# Side-chain swaps in a minibinder against an Algoriphagus PIN domain protein

The target is a PIN domain-containing protein from Algoriphagus.

Target sequence: MKIFFDVNVVLDIAIKRTKDPGIFNKLTFALESGKIKGYVTTGLIQTVSYFLLKYLDYNKTREILTIIVPMFHFLDGDEKDILNALRMDSKDIEDAIFYQISLSNQIDAIVTSDRDFLKLSNTYLPVLTPEELVRRLD

Starting binder: MKDLDERAKRIAKAVKELIRRKLKKVSGRFKFYFELIIFKLDFFEELGELEAIVELIKDFIEVTEEYFPDFGKEIKEVVGEEVKELKEEFKKER

Folding the sequences together gives this model.
Amino acid sequence: MKIFFDVNVVLDIAIKRTKDPGIFNKLTFALESGKIKGYVTTGLIQTVSYFLLKYLDYNKTREILTIIVPMFHFLDGDEKDILNALRMDSKDIEDAIFYQISLSNQIDAIVTSDRDFLKLSNTYLPVLTPEELVRRLD
Amino acid sequence: MKDLDERAKRIAKAVKELIRRKLKKVSGRFKFYFELIIFKLDFFEELGELEAIVELIKDFIEVTEEYFPDFGKEIKEVVGEEVKELKEEFKKER
Repeated sequence: MKIFFDVNVVLDIAIKRTKDPGIFNKLTFALESGKIKGYVTTGLIQTVSYFLLKYLDYNKTREILTIIVPMFHFLDGDEKDILNALRMDSKDIEDAIFYQISLSNQIDAIVTSDRDFLKLSNTYLPVLTPEELVRRLD
Repeated sequence: MKDLDERAKRIAKAVKELIRRKLKKVSGRFKFYFELIIFKLDFFEELGELEAIVELIKDFIEVTEEYFPDFGKEIKEVVGEEVKELKEEFKKER
């Protein structure tokens, strides 16, 4: 099962910001066991890096990225993905770009905690919370 | 409060040592998962998020018992009772 991971889920895998890391531990284990194939883009990792630097110094950010980047496969987007994203009725251009890249690459679902991204969910490309995805893996 | 902090740091140290021994014998994908756990234990200690250390270790034991039963049992034998006690002590301070 091919899963596209949104910025907020990657951040929570890296540095869970709540006292209950259990769901994100299960997602990380699913990635490492091969139950799912996780996908991101280089641009997504640039955004993750920006947010990590708000909580970590430069060297710690490099360390955590060195650990988590190898857990993922990388997708390429192109001009068509961006133009298709701009035609979507979405307030978040980045989410729309990730959505279109996912469609172009036969991704089975997107995982995100963002309520606005979840609204893009449909029968052709489900957009799931981390909790919903973990339940599907049982 | 200082007692709970030192106890949480001790179980974090013990778990990291167990993981490091396991990493000497393991290659491939689970390497990054185990490295991530060490990173998070260090990160939470630096932030003073000591209850998060206890919760992370509890969840790590549960996941590891499912996929690595012998390793999970080993971790539970070393720190399982202290994890349980620390969770109860942190509940009392709320």

The structures and binding effects described here may be plausible, but all are computed and none is measured.

## F32H + K40Q + V63L

In the starting binder, F32 lies against target E32, I67, P70 and M71, K40 hydrogen-bonds to the backbone of target I13, and V63 touches target N25 and F29. With the three swaps, the predicted complex is tighter than the starting one, and this becomes the working design.

H32 stays against target P70 and M71, Q40 bonds to the backbone of target A14 as well as I13, and L63 extends to target K26. Glutamine's amide may suit that exposed backbone, but no swap can take sole credit.

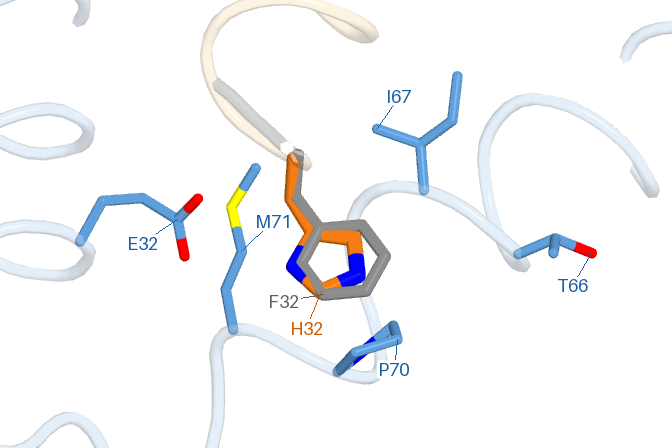
F32H near target E32, I67, P70 and M71, with the old side chain gray, the new one orange and target residues blue. Each close-up shows one of several predicted models, with close polar atoms joined by dashes; some don't hold up in repeat predictions, and the text doesn't count them.

## R29T + F39K + L63R

Binder R29 bonds to the backbone of target S33, F39 covers target K60, E63, I64 and I67, and L63 meets target N25, K26 and F29. Relative to the working design, this variant is predicted to bind far worse.

It cannot be placed reliably on the target, so its contacts are unknown. Putting charges at two hydrophobic interface positions is a plausible cause.

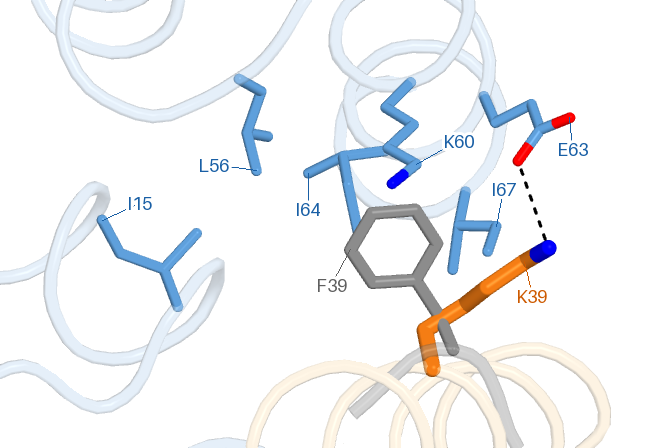
F39K with target K60, E63, I64 and I67.

## Q40K + L63I

Binder Q40 bonds to the target backbone at I13 and A14, while L63 rests on target N25, K26 and F29. By the model's reckoning, this variant is a weaker binder than the working design.

The restored lysine bonds to I13 but not A14, whereas I63 keeps leucine's partners. The lost bond may matter, as may isoleucine's branched shape, which is less suited to a helix.

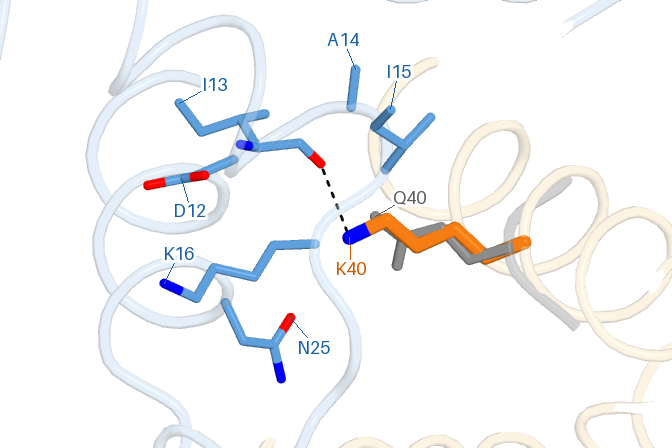
Q40K with target I13, A14, I15 and K16.

## K31E + Y67A

Binder K31 only grazes target E32, and Y67 leans on target F29 and S33. The modelled complex bearing these swaps is looser than with the working design.

E31 remains peripheral, and A67 touches F29 but not S33. Losing the aromatic ring probably costs packing, and an acid near target E32 could add repulsion.

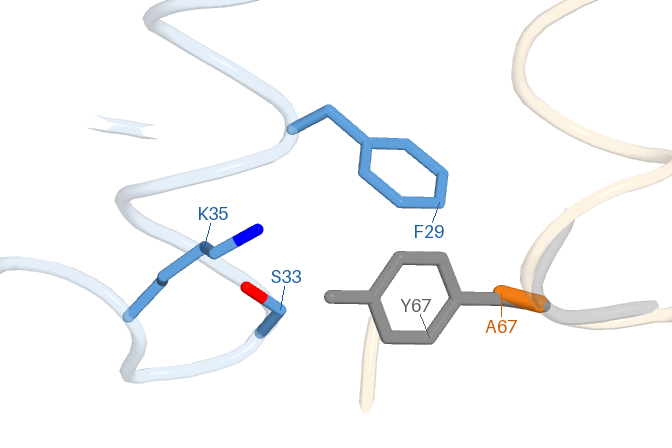
Y67A with target F29, S33 and K35.

## L36V

L36, on the binder's second helix, sits against target T28 and M71. Relative to the working design, L36V is expected to bind worse.

Valine only brushes the hydrophobic patch of target I13, I64, I67, I68 and M71. Binder F39 also loses target I67, and Q40 its bond to target A14. Valine appears too short to fill this space.

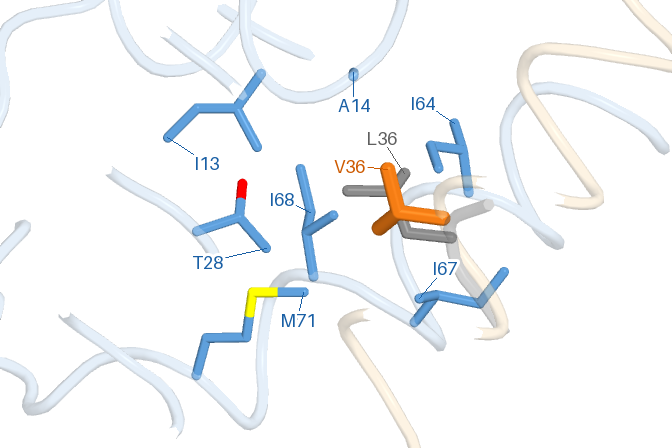
L36V with target I13, T28, I67, I68 and M71.

## Y33H + D59M

Binder Y33 lies across target T28, F29 and E32, and D59 is at the fringe of target G22 and N25. By the model's reckoning, the pair makes a weaker binder than the working design.

H33 hydrogen-bonds to T28 and touches N25 and F29, but stops packing against E32. M59 settles on G22, and binder Q40 loses its bond to target A14. The smaller ring at 33 may cover the target helix less well, though the swaps are not separated.

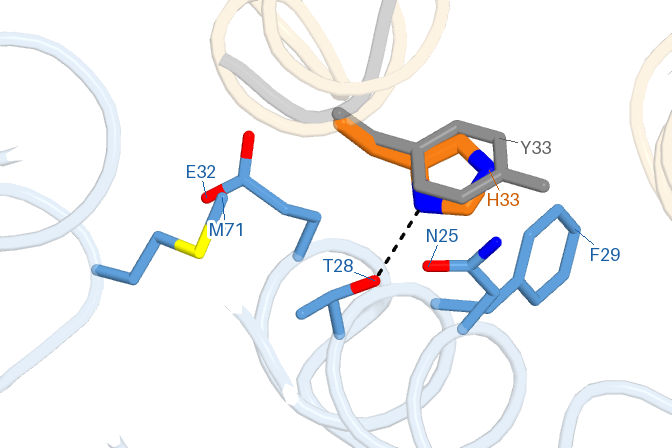
Y33H with target N25, T28, F29 and E32.

## R29Y + L36M + L63F

Binder R29 bonds to the backbone of target S33, L36 touches target T28 and M71, and L63 meets target N25, K26 and F29. The predicted complex with these swaps is far looser than with the working design.

M36 reaches further into the hydrophobic patch, but Y29 gives up S33 and F63 retains only K26. Those losses may outweigh anything methionine adds.

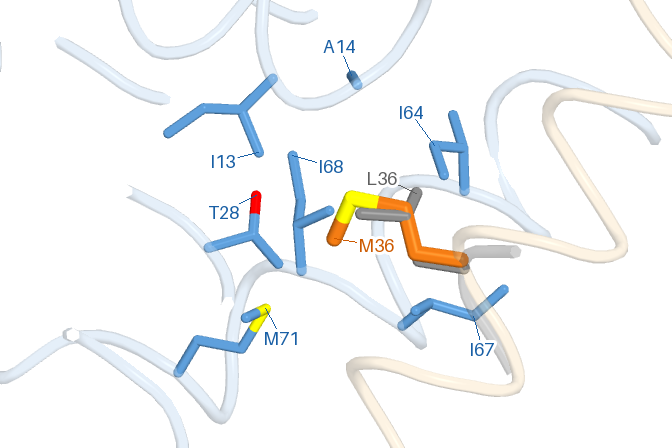
L36M with target I13, T28, I67, I68 and M71.

## K31Y

K31, at the start of the binder's second helix, makes only glancing contact with target E32. Relative to the working design, K31Y is predicted to bind worse.

Tyrosine is just as peripheral, so the contacts do not explain the result. Lysine might supply a longer-range attraction to the target's glutamate.

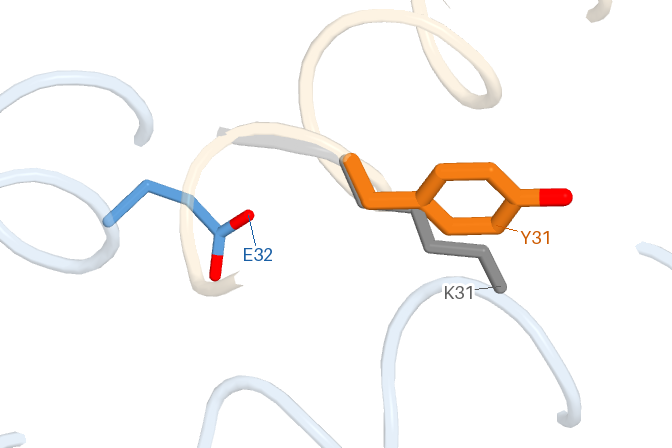
K31Y with target E32.

## F30H + L63I

F30, in a binder loop, rests on target F29, E32 and S33, and L63 touches target N25, K26 and F29. The model rates this variant a weaker binder than the working design.

H30 loses E32, I63 loses K26, and binder R29 and Y67 no longer pack against target S33. Thinner packing along this target helix seems to outweigh gains elsewhere, including a bond from Y67 to target K35.

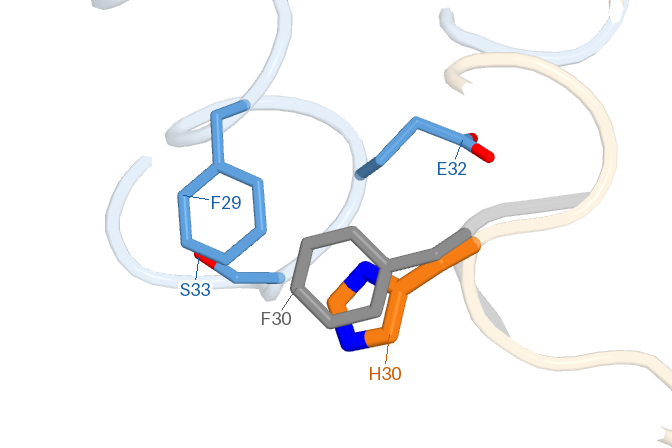
F30H with target F29, E32 and S33.

## F39V

Binder F39 spans K60, E63, I64 and I67 on a target helix. The computed complex bearing F39V is far looser than with the working design.

Valine reaches only E63 and I64, and binder Q40 loses its bond to target A14. As a lone swap, this is good evidence that position 39 needs a large hydrophobic side chain, in keeping with the design containing F39K.

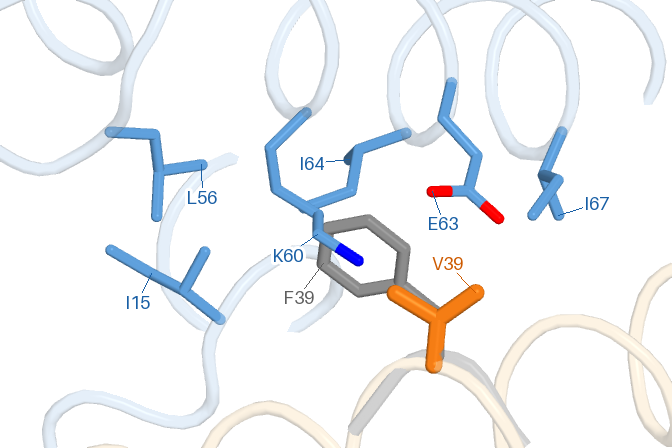
F39V with target K60, E63, I64 and I67.

## D59S

D59, on the binder's third helix, scarcely reaches target G22 and N25. Relative to the working design, D59S is predicted to bind about the same, and it is not kept.

Serine hydrogen-bonds to N25, and binder E55 and L56 meet target P21, but Q40 loses its bond to target A14. These changes may cancel out, and aspartate itself looks dispensable.

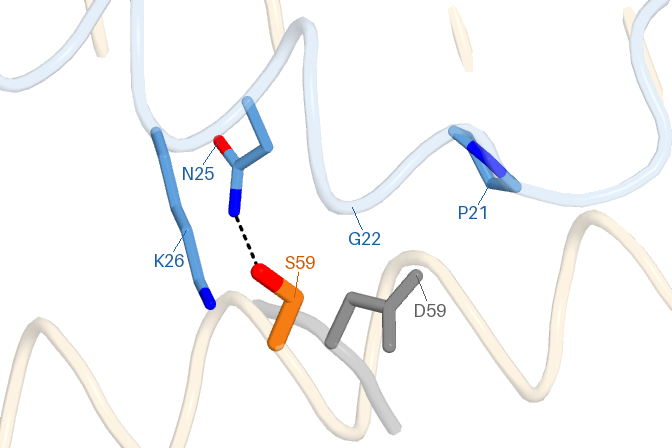
D59S with target P21, G22, N25 and K26.

## Y33Q + L36M + F44Q

Binder Y33 covers target T28, F29 and E32, L36 touches target T28 and M71, and F44 leans on target K16. By the model's reckoning, this variant is a weaker binder than the working design.

Q33 adds hydrogen bonds to T28 and the F29 backbone, M36 keeps leucine's partners, and Q44 all but leaves K16. The new polar contacts apparently fail to make up for the lost aromatic rings, though each swap's share is unknown.

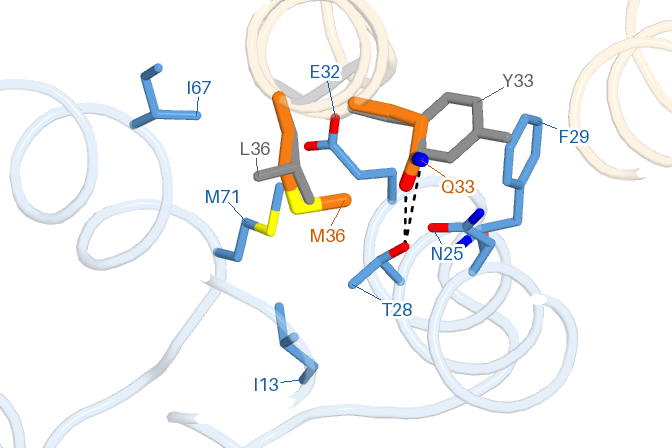
Y33Q and L36M with target T28, F29, E32 and M71.

## F30Y + L36W

Binder F30 sits on target F29, E32 and S33, and L36 on target T28 and M71. The predicted complex with both swaps is tighter than with the working design, and both are carried forward.

Y30 keeps the same partners. W36 leaves M71, hydrogen-bonds to the backbone of target I13, and lies against target K16, F24, N25 and T28. Binder Q40 trades its I13 bond for the K16 backbone, and L63 loses target N25 and K26. Tryptophan, offering both a broad ring and an NH donor, is a plausible contributor, but neither swap is tested alone.

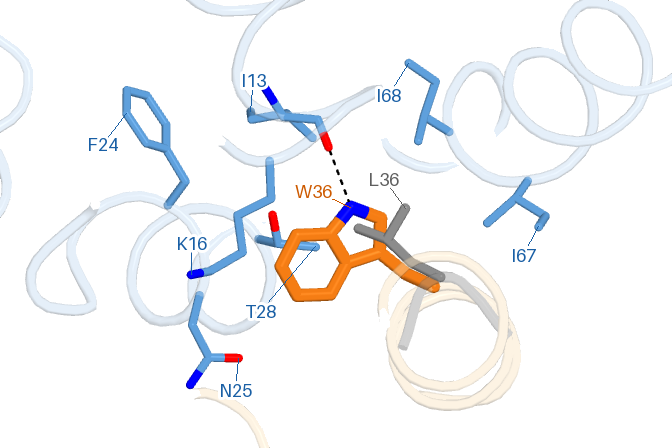
L36W with target I13, K16, F24, N25 and T28.

## D59H

Binder D59 still only skims target G22 and N25. Relative to the working design, D59H is predicted to bind better, and it is kept.

Histidine hydrogen-bonds to target D20 and rests on G22, while binder Q40 returns from the backbone of target K16 to I13. Replacing an acid with a donor that can reach D20 probably helps. Serine also removed the charge, in an earlier background, but made no such bond.

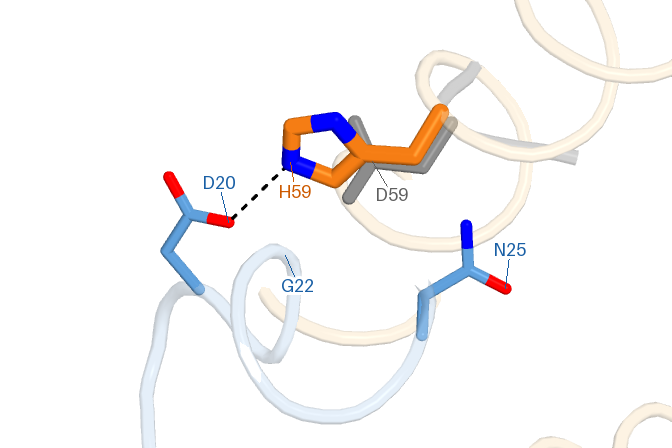
D59H with target D20, G22 and N25.

## Y33W + L63I

Binder Y33 now hydrogen-bonds to target N25 besides covering T28, F29 and E32, and L63 touches target F29. By the model's reckoning, this variant is a far weaker binder than the working design.

W33 bonds to T28 instead of N25, and the backbone hydrogen bonds linking binder positions 32 and 33 to target E32 disappear. Binder I63 and W36 both gain contacts, yet the bulkier ring at 33 seems to disturb the fit around E32.

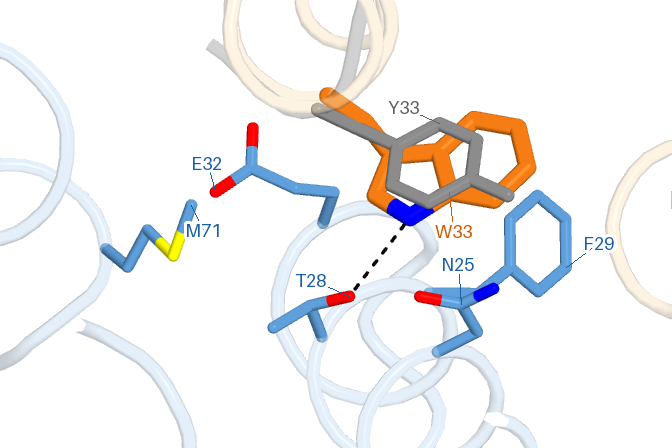
Y33W with target N25, T28, F29 and E32.

## Y33W + E49D + A52I

Binder Y33 lies on target N25, T28, F29 and E32, E49 forms a salt bridge with target R17, and A52 touches target K19. The modelled complex with these swaps is far looser than with the working design.

The shorter D49 has no lasting target contact, I52 shifts to target K16 and P21, and the backbone bonds to E32 vanish again. Both designs containing Y33W share that loss, which casts suspicion on tryptophan without isolating it.

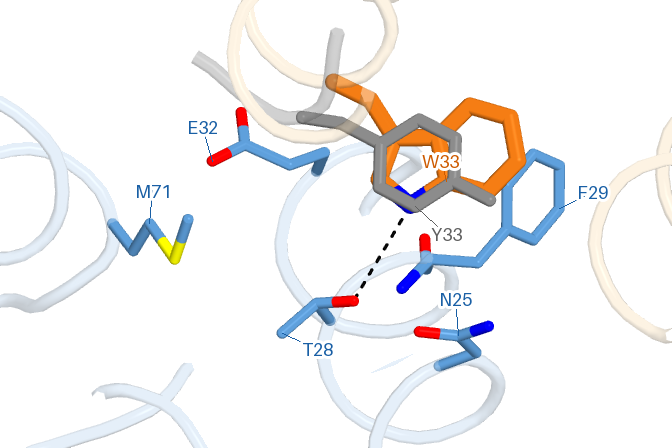
Y33W beside target N25, T28, F29, E32 and M71.

## Final design: F30Y + F32H + L36W + K40Q + D59H + V63L

The best design overall carries these six swaps. It is predicted to bind far better than the start, and its interface is modelled with confidence.

Final sequence: MKDLDERAKRIAKAVKELIRRKLKKVSGRYKHYFEWIIFQLDFFEELGELEAIVELIKHFIELTEEYFPDFGKEIKEVVGEEVKELKEEFKKER

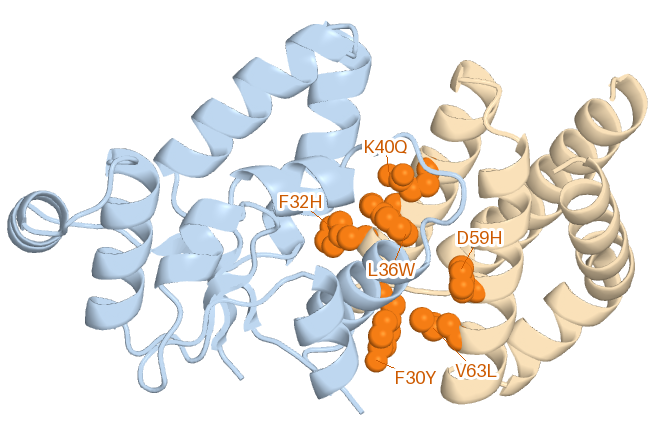
The whole final complex, with the target pale blue, the binder pale orange and side chains that differ from the start as orange spheres.

## What this target wants from a binder

The predictions favor an interface carried by aromatic residues on the binder's second helix, each sized to its site. Phenylalanine at 39 covers target E63, I64 and I67, and has the clearest support from a lone swap. Tryptophan at 36 lies against target F24, N25 and T28 while bonding to the I13 backbone. Tyrosine at 33 fits over target T28 and F29 and leaves the backbone bonds to E32 intact.

Around this core, they favor hydrogen-bonding side chains that reach the target: histidine at 59 for target D20 and, less certainly, glutamine at 40 for the I13 and A14 backbone and arginine at 29 for the S33 backbone. Binder Y30, L63 and Y67 surround target F29, and E49 pairs with target R17, though these positions are only changed alongside others.

The predictions disfavor valine at binder position 36 or 39, and tyrosine in place of K31. With less certainty, because the swaps come in combinations, they also disfavor positive charge at 39 or 63, isoleucine or phenylalanine at 63, alanine at 67, and histidine, glutamine or especially tryptophan at 33.